Side-chain swaps in a minibinder against a Flavobacterium histidine phosphatase family protein

The surface that the binder covers on this Flavobacterium histidine phosphatase family protein is built mostly from loops, with contributions from several helices and a strand. The binder is a 63-residue helical miniprotein. All structures and effects described here come from computation, and none has been measured in the laboratory.

Target sequence: MRKLYLLRHAKSSYEDGLPDFERRLAPRGIADIKALSPHLFRILPDDLTMYCSLAKRTQQTLQYYLDYADMKWTNVNYKNSLYTFNGRDLEKVIRSFNDDGNDALVVGHNEALTEFVQKFDSNFTEHLPTSGFLELELDKDSWAEFTKVKVTLKLFPKDIR

Starting binder: HKKIIKIIMKILKILIQFIKEIIKKLEKNDDEDSDELEDYLDEFLEIVMRQYDKYEEKYKKKQ

Structure prediction before any mutation:
């Protein structure tokens, strides 16, 4: 069964007056992703293709995990198309992933992430928080062809603090 | 139409600043109710800032 992992960027700062694309993580957000990283390391498979939005905050979130995991940033597919806030655009990007036999991690934004999960898993009615992590099981092994997902694991920062 | 866009941008800018000040005050409190409200306001602020950027792009394209 193909797995899709979703991670929403960590809590971000508004204090420096930067454009949205350039916003950086807040101290609480950095603490959250650092606390989450050991759990992600145990959950995520070895054969994982990583996709990340080009926004600063999504890149920072993933970099803290990669630092914990002692992984190189060159393993990440950065996509400007993941800088989206609606689930329909996100769905199109996910369906465009190459079938390389790996599971995938997407580091992205709300409401795109929440809308996507709620569309394909009718049992998921929650709002994905910052630093929220989901494991999804697809009904197909094809990124283009899935019709349903099932949330099989949920890990939010409040569950760890 | 440029006038309307500029008025909307001014309103959004005031709202952004107002929400930021509320969040700043909530950060000084350390109870669970304040944390939850802060999280809701962070979500709302993100939406409002995206709307501002959208209108700012419209304004620049019309010049």
């Amino acid at each position: 069964m193909r797995k899709l992992y979703l991670l929403r960027h960590a809590k971000s700062s508004y204090e420096d007056g930067l454009p949205d694309f350039e916003r950086r993580l807040a101290p609480r957000g950095i603490a959250d992703i650092k606390a989450l990283s050991p759990h992600l390391f145990r959950i995520l498979p070895d054969d994982l293709t990583m996709y990340c939005s080009l926004a600063k905050r999504t890149q920072q979130t993933l970099q803290y995990y990669l630092d914990y995991a002692d992984m190189k940033w060159t393993n990440v597919n950065y996509k400007n198309s993941l800088y989206t806030f609606n689930g329909r655009d996100l769905e199109k990007v996910i369906r465009s992933f190459n079938d390389d036999g790996n599971d995938a991690l997407v580091v992205g934004h709300n409401e795109a992430l929440t809308e996507f999960v709620q569309k394909f898993d009718s049992n998921f009615t929650e709002h994905l928080p910052t630093s929220g992590f989901l494991e999804l099981e697809l009904d197909k092994d094809s990124w283009a062809e899935f019709t349903k997902v099932k949330v099989t694991l949920k890990l939010f920062p409040k569950d760890i603090r | 139409h440029k006038k309307i866009i500029k008025i909307i941008m001014k309103i959004l800018k005031i709202l952004i600043q107002f929400i930021k000040e509320i969040i700043k005050k909530l950060e000084k409190n350390d109870d669970e109710d304040s944390d939850e409200l802060e999280d809701y306001l962070d979500e709302f602020l993100e939406i409002v800032m995206r709307q501002y950027d959208k209108y700012e792009e419209k304004y620049k394209k019309k010049q």

Each trial applies one or more swaps to the parent, meaning the best design so far, and is judged against it. Swaps always refer to the binder. The first parent is the starting design, which the modelling cannot place on the target with confidence.

1. With Y40R and R50Y, both in helix 2, predicted binding is stronger. The binder now adopts a defined position, in which Arg40 lies against target His127 and hydrogen-bonds to it, while Tyr50 rests on target Tyr83 and Phe85. An aromatic ring plausibly suits that aromatic patch better than a charged arginine, although the gain cannot be divided between the swaps. Both are carried forward.

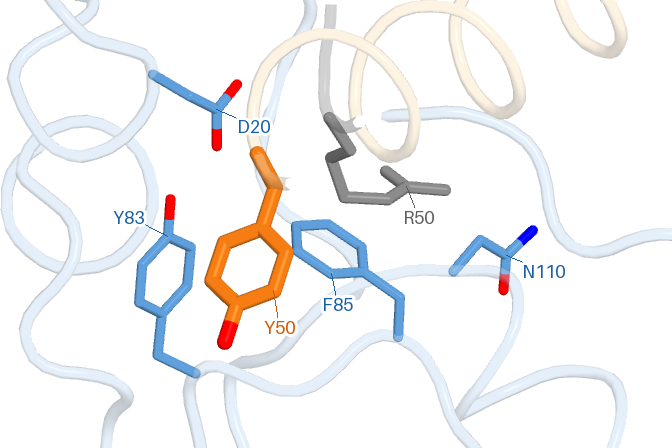
R50Y is shown near target Tyr83 and Phe85, with the old side chain in gray, the new one in orange and target residues in blue. Here and below, any dashes link polar atoms that lie close in one sampled model; the text goes by what most predictions agree on, which may be fewer bonds.

2. D39N, E43D and F44K, all in helix 2, increase predicted affinity. Asn39 sits against target Pro129, as the aspartate did. Shortening residue 43 exchanges its contact with target His127 for a salt bridge to Arg8 and a hydrogen bond to Asn110, though it remains near the like charge of Glu111. Lys44 only grazes target Glu111, where the phenylalanine had no lasting contact. The new salt bridge is a likely contributor, but it is not tested alone. This design becomes the parent.

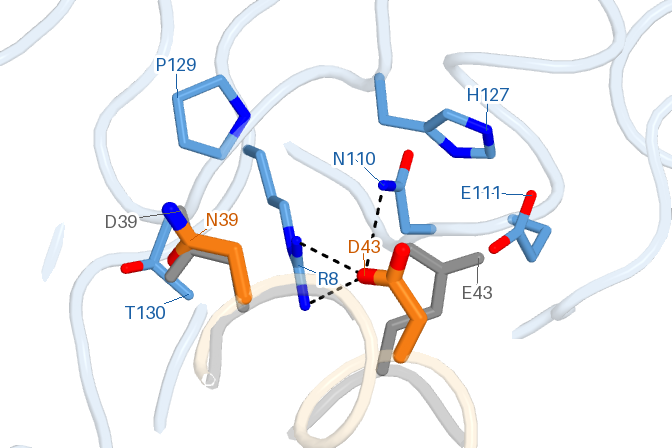
E43D and D39N are shown with target Arg8, Asn110, Glu111, His127, Pro129 and Thr130.

3. The design carrying D42K and D53Y in helix 2 is expected to be a much weaker binder, and it can no longer be placed reliably. In the parent, Asp42 forms a salt bridge with target Lys11 and a hydrogen bond with Tyr14, while Asp53 touches target Pro19 and hydrogen-bonds to the backbone of Asp20. A lysine would probably repel Lys11, and a tyrosine may be too bulky for the snug backbone contact. Either could account for the loss, and neither is kept.

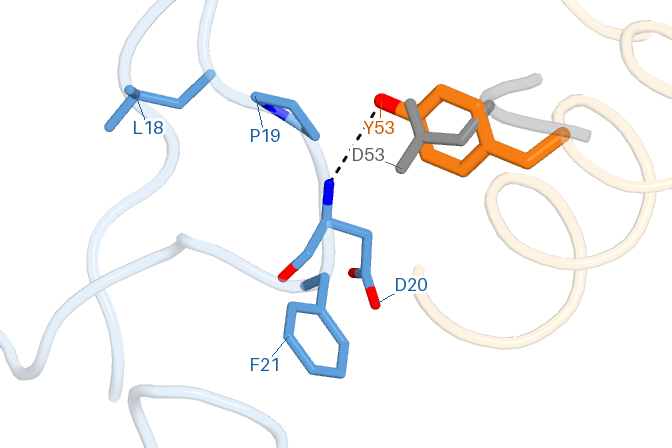
D53Y is shown beside target Leu18, Pro19, Asp20 and Phe21.

4. After M49F and Y50F in helix 2, computed binding goes down. Phe49 keeps the methionine's contacts with target Tyr14, Asp20 and Arg23 and also reaches Pro19. Phe50 lies on target Tyr83 and Phe85 just as the tyrosine did, and binder Asn39 gains a hydrogen bond to the backbone of target Thr130. These contacts do not explain the decline. The parent is retained.

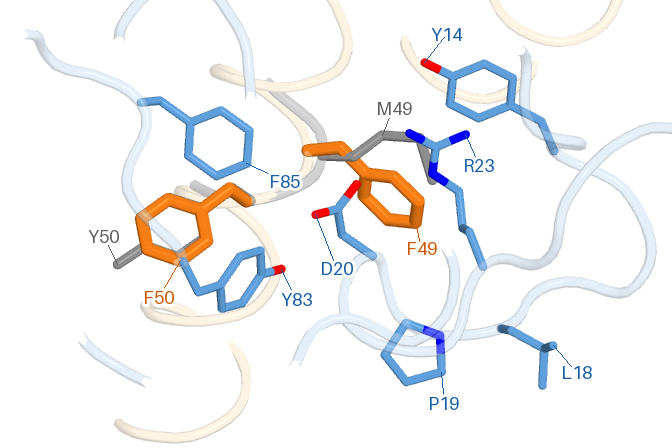
M49F and Y50F are shown among target Tyr14, Pro19, Asp20, Arg23, Tyr83 and Phe85.

5. K20A in helix 1, together with D43T and E46K in helix 2, makes predicted binding far weaker. Binder Glu46 had formed salt bridges with target Arg8, Arg23 and Arg57, hydrogen-bonded to His9 and touched Phe85. Lys46 manages only a hydrogen bond to target Ser12 and contact with Arg57. Thr43 reduces the salt bridge with target Arg8 to a hydrogen bond, and Ala20 loses a hydrogen bond to the backbone of target Tyr14. Elsewhere, binder Asp42 switches from target Lys11 to Arg8, Arg40 loses its hydrogen bond to target His127, and Asn39 gains one to the backbone of target Thr130. Placing a positive charge among the arginines is the likeliest cause of the drop. The swaps are discarded.

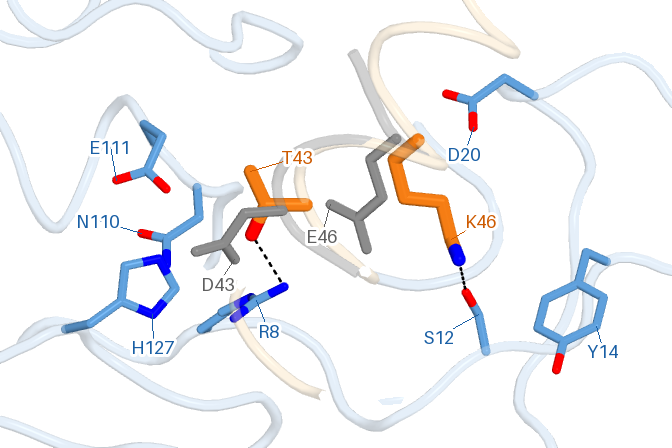
E46K and D43T are shown with target Arg8, Ser12, Asn110 and Glu111.

6. With E38R and Y50D in helix 2, the design is predicted to bind more weakly. Glu38 had paired with target Lys11 and Arg28, whereas Arg38 brings a like charge close to Arg28. Asp50 still touches target Tyr83 and Phe85 and hydrogen-bonds to Tyr83, but offers them no ring. Binder Asp42 also loses its salt bridge to target Lys11, and Met49 comes away from target Tyr14. Repulsion and poorer aromatic packing may both contribute. The parent stands.

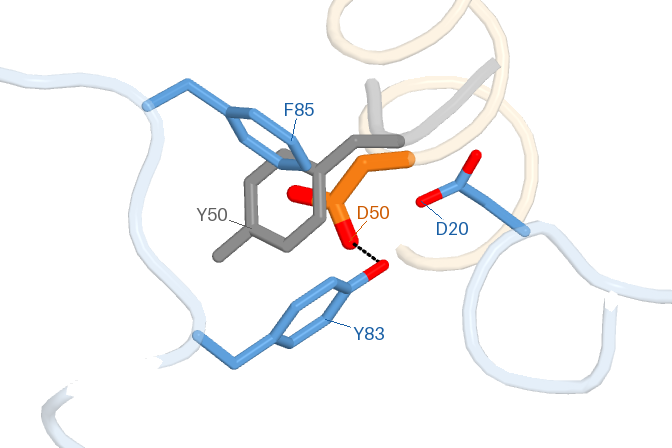
Y50D is shown with target Asp20, Tyr83 and Phe85.

7. E27R in helix 1 and D42E in helix 2 leave predicted affinity essentially unchanged. Arg27 gives up a salt bridge with target Lys11 and now lies against that like charge, but it gains a hydrogen bond to the backbone of Ser12, which may compensate. Glu42 preserves the salt bridge to target Lys11 while losing the hydrogen bond to Tyr14. With no net gain, neither swap is adopted.

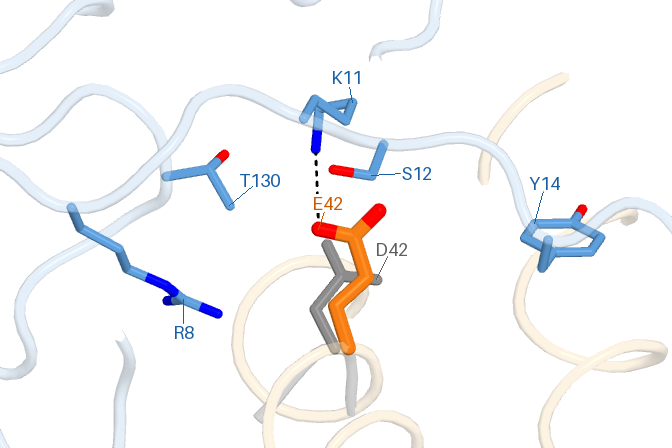
D42E is shown near target Lys11, Ser12 and Tyr14.

8. D43Q and E46G in helix 2 send computed binding sharply down, and no dependable arrangement of the complex remains. The swaps remove the charge with which Asp43 engaged target Arg8, along with the entire side chain with which Glu46 engaged target Arg8, Arg23, Arg57 and His9. Glycine also tends to destabilize helices. The arginine cluster appears to need an acidic partner, and the parent is kept.

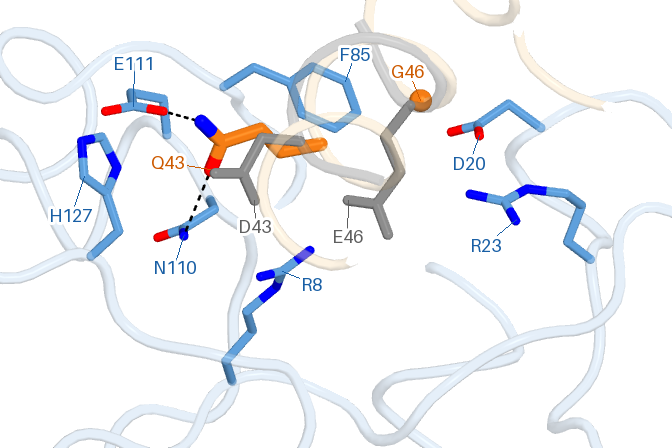
D43Q and E46G are shown with target Arg8, Arg23, Phe85, Asn110 and Glu111.

9. For R40L, D43T and Y50H in helix 2, predicted binding is about the same. Leu40 leaves target His127 and merely brushes Glu111. Thr43 hydrogen-bonds to target Arg8 in place of the salt bridge, and no longer sets a negative charge beside Glu111. His50 keeps a ring on target Tyr83 and Phe85 and adds a hydrogen bond to Tyr83. Gains and losses may cancel, but the tolerance of Thr43 here suggests that it was not the main problem in trial 5. The parent does not change.

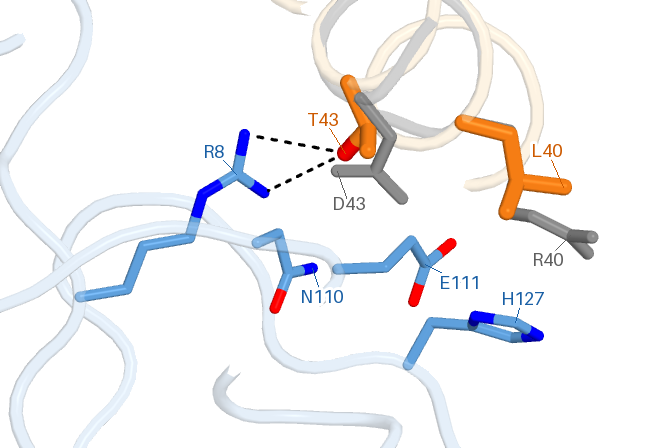
D43T and R40L are shown with target Arg8, Asn110, Glu111 and His127.

10. N39L and E46W in helix 2 greatly decrease predicted affinity, leaving the binder without a well-defined position. Asn39 had rested on target Pro129, and Glu46 had paired with target Arg8, Arg23 and Arg57. A large, uncharged tryptophan seems ill suited to that basic site. Every replacement of Glu46 so far accompanies a large loss, although each comes with other swaps. This design is set aside.

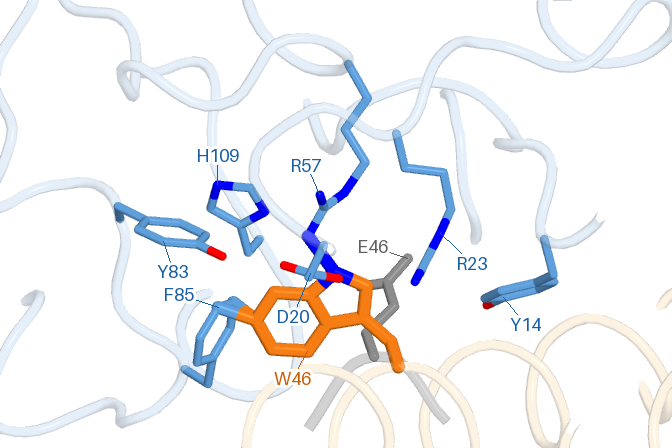
E46W is shown among target Tyr14, Arg23, Arg57, Phe85 and His109.

11. Combining E38K and R40L in helix 2 gives a design expected to be a weaker binder. Lys38 forfeits the salt bridges to target Lys11 and Arg28 and places a positive charge near Arg28, while Leu40 loses the hydrogen bond to target His127 and scarcely reaches it. Binder Asn39 and Met49 also lose contact with target Pro129 and Asp20, respectively. Since Leu40 was tolerated in trial 9 and Arg38 accompanied a loss in trial 6, the charge reversal is the more probable cause. Neither swap is kept.

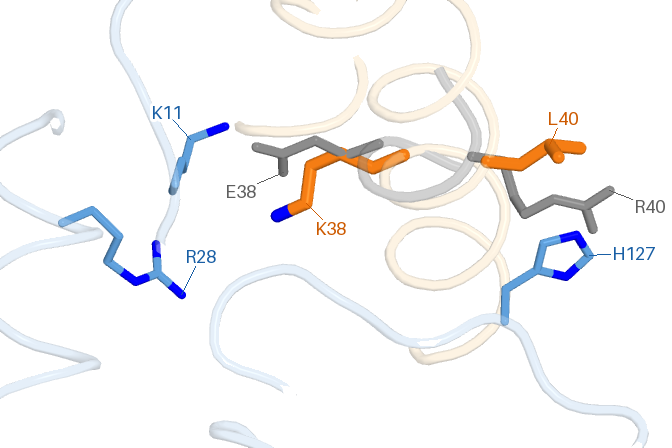
E38K and R40L are shown with target Lys11, Arg28 and His127.

12. With D35E alone, in helix 2, the design is predicted to bind more tightly. Asp35 hardly reached target Arg161, but the glutamate, longer by a methylene group, forms a salt bridge with it. In addition, binder Asn39 gains a hydrogen bond to the backbone of target Thr130, and Asp42 packs against target Tyr14. The gain belongs to this swap and probably reflects the better reach of the same charge. Glu35 enters the parent.

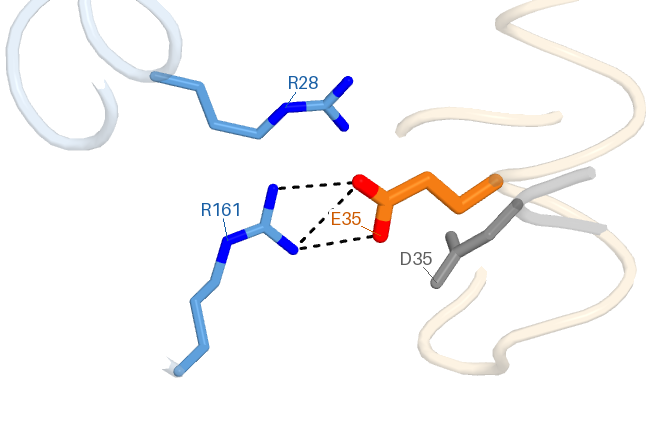
D35E is shown with target Arg28 and Arg161.

13. E35P and N39D in helix 2 lower computed binding. Pro35 abandons the salt bridge to target Arg161, makes no persistent contact and may distort the helix. Asp39 keeps the contact with target Pro129 and a hydrogen bond to Thr130, but loses the one to that residue's backbone. The loss at position 35 fits the preceding trial, though both swaps may matter. The parent is retained.

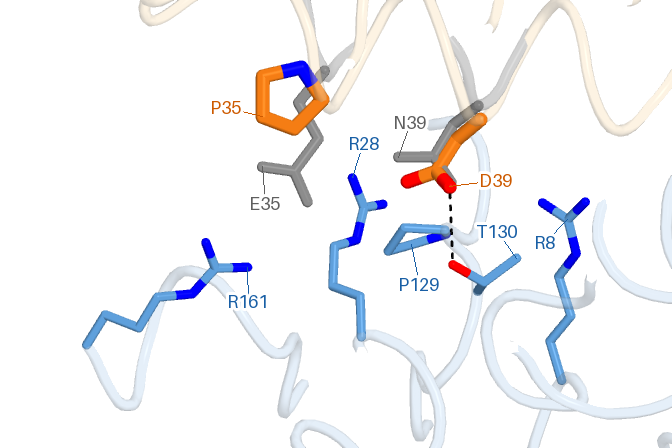
N39D and E35P are shown with target Pro129, Thr130 and Arg161.

14. When L45A and K62L are made in helix 2, predicted affinity increases. Ala45 touches target Tyr14, as the leucine did, and position 62 has no stable contact with the target before or after. Binder Asp42 shifts its packing from target Tyr14 to Lys11. A smaller residue at 45 may let the helix settle more comfortably, but the contacts offer no clear explanation. Both swaps are carried forward.

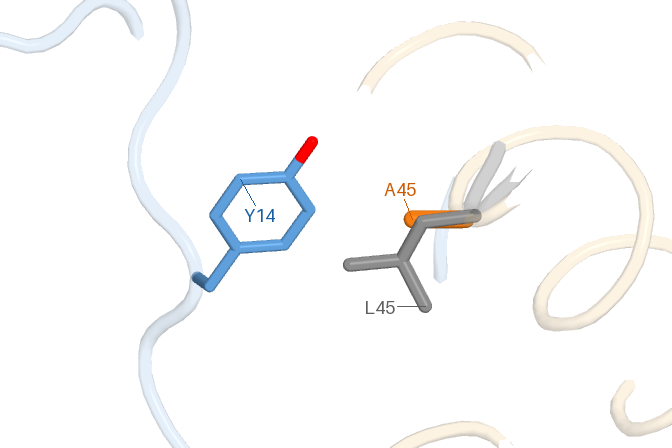
L45A is shown beside target Tyr14.

15. With L15I in helix 1 and N39E in helix 2, predicted binding is weaker. Position 15 makes no lasting contact with the target in either form. Glu39 keeps the asparagine's contacts with target Pro129 and Thr130 and adds a salt bridge to Arg8. However, binder Glu27 loses its salt bridge to target Lys11, and Asp42 no longer packs against that lysine, which may outweigh the new pairing. The swaps are dropped.

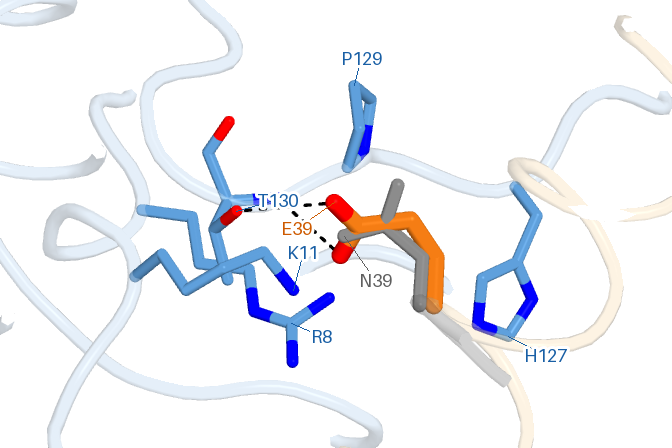
N39E is shown with target Arg8, Lys11, Pro129 and Thr130.

16. Computed binding goes down with E32Q and N39E in helix 2. Gln32 loses the glutamate's marginal contact with target Lys158. Glu39 again pairs with target Arg8 and keeps its hydrogen bonds to Thr130, so the contacts give little reason for the decline. Glu39 is common to this trial and the previous one and is therefore suspect, perhaps because it crowds another acid near binder Asp42 and Asp43. The parent stays.

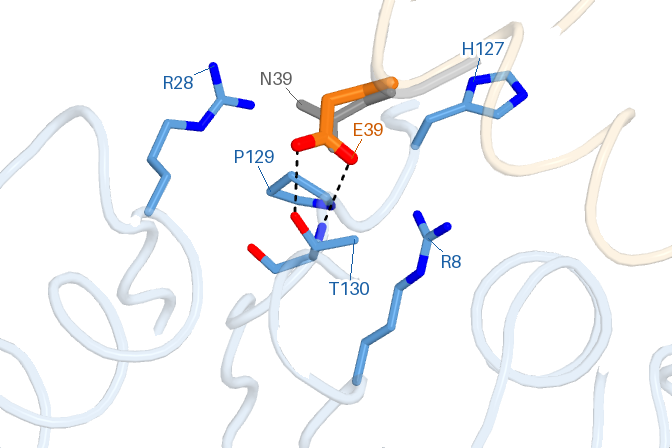
N39E is shown with target Arg8, Arg28, Pro129 and Thr130.

The best design overall is that of trial 14, which carries D35E, D39N, Y40R, E43D, F44K, L45A, R50Y and K62L. It is predicted to bind far more tightly than the starting design, and its interface is modelled with confidence.

Final binder: HKKIIKIIMKILKILIQFIKEIIKKLEKNDDEDSEELENRLDDKAEIVMYQYDKYEEKYKKLQ

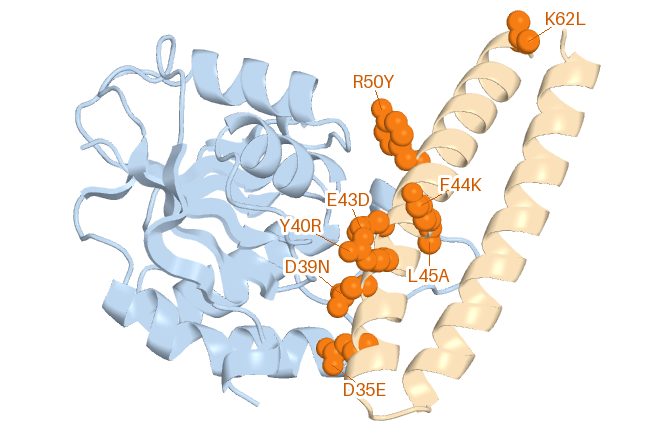
The final complex is shown with the target in pale blue, the binder in pale orange and the side chains that differ from the start as orange spheres.

Against this target, the predictions favor a helix that presents acidic side chains to the basic surface. Binder Glu46, facing target Arg8, Arg23, Arg57 and His9, appears central. It is supported by Glu38 against target Lys11 and Arg28, by Asp42 against target Lys11, and by Glu35, which is long enough to pair with target Arg161. Binder Asp43 pairs with target Arg8, although threonine is tolerated in one combination. Helix 1 contributes Glu27 against target Lys11, and Lys20 and Ile23 against target Tyr14.

Around these charges, the predictions favor a ring at binder position 50, tyrosine or possibly histidine, over target Tyr83 and Phe85, and a neutral asparagine at 39 beside target Pro129 and Thr130. The best design also has Ala45 and Met49 against target Tyr14, and Asp53 at the backbone of target Asp20. The changes to avoid, inferred mostly from combined swaps, are replacement of Glu46, positive charge at 38 or 42, proline at 35, aromatic bulk at 49 or 53, and an acid at 39, even one that forms a new salt bridge.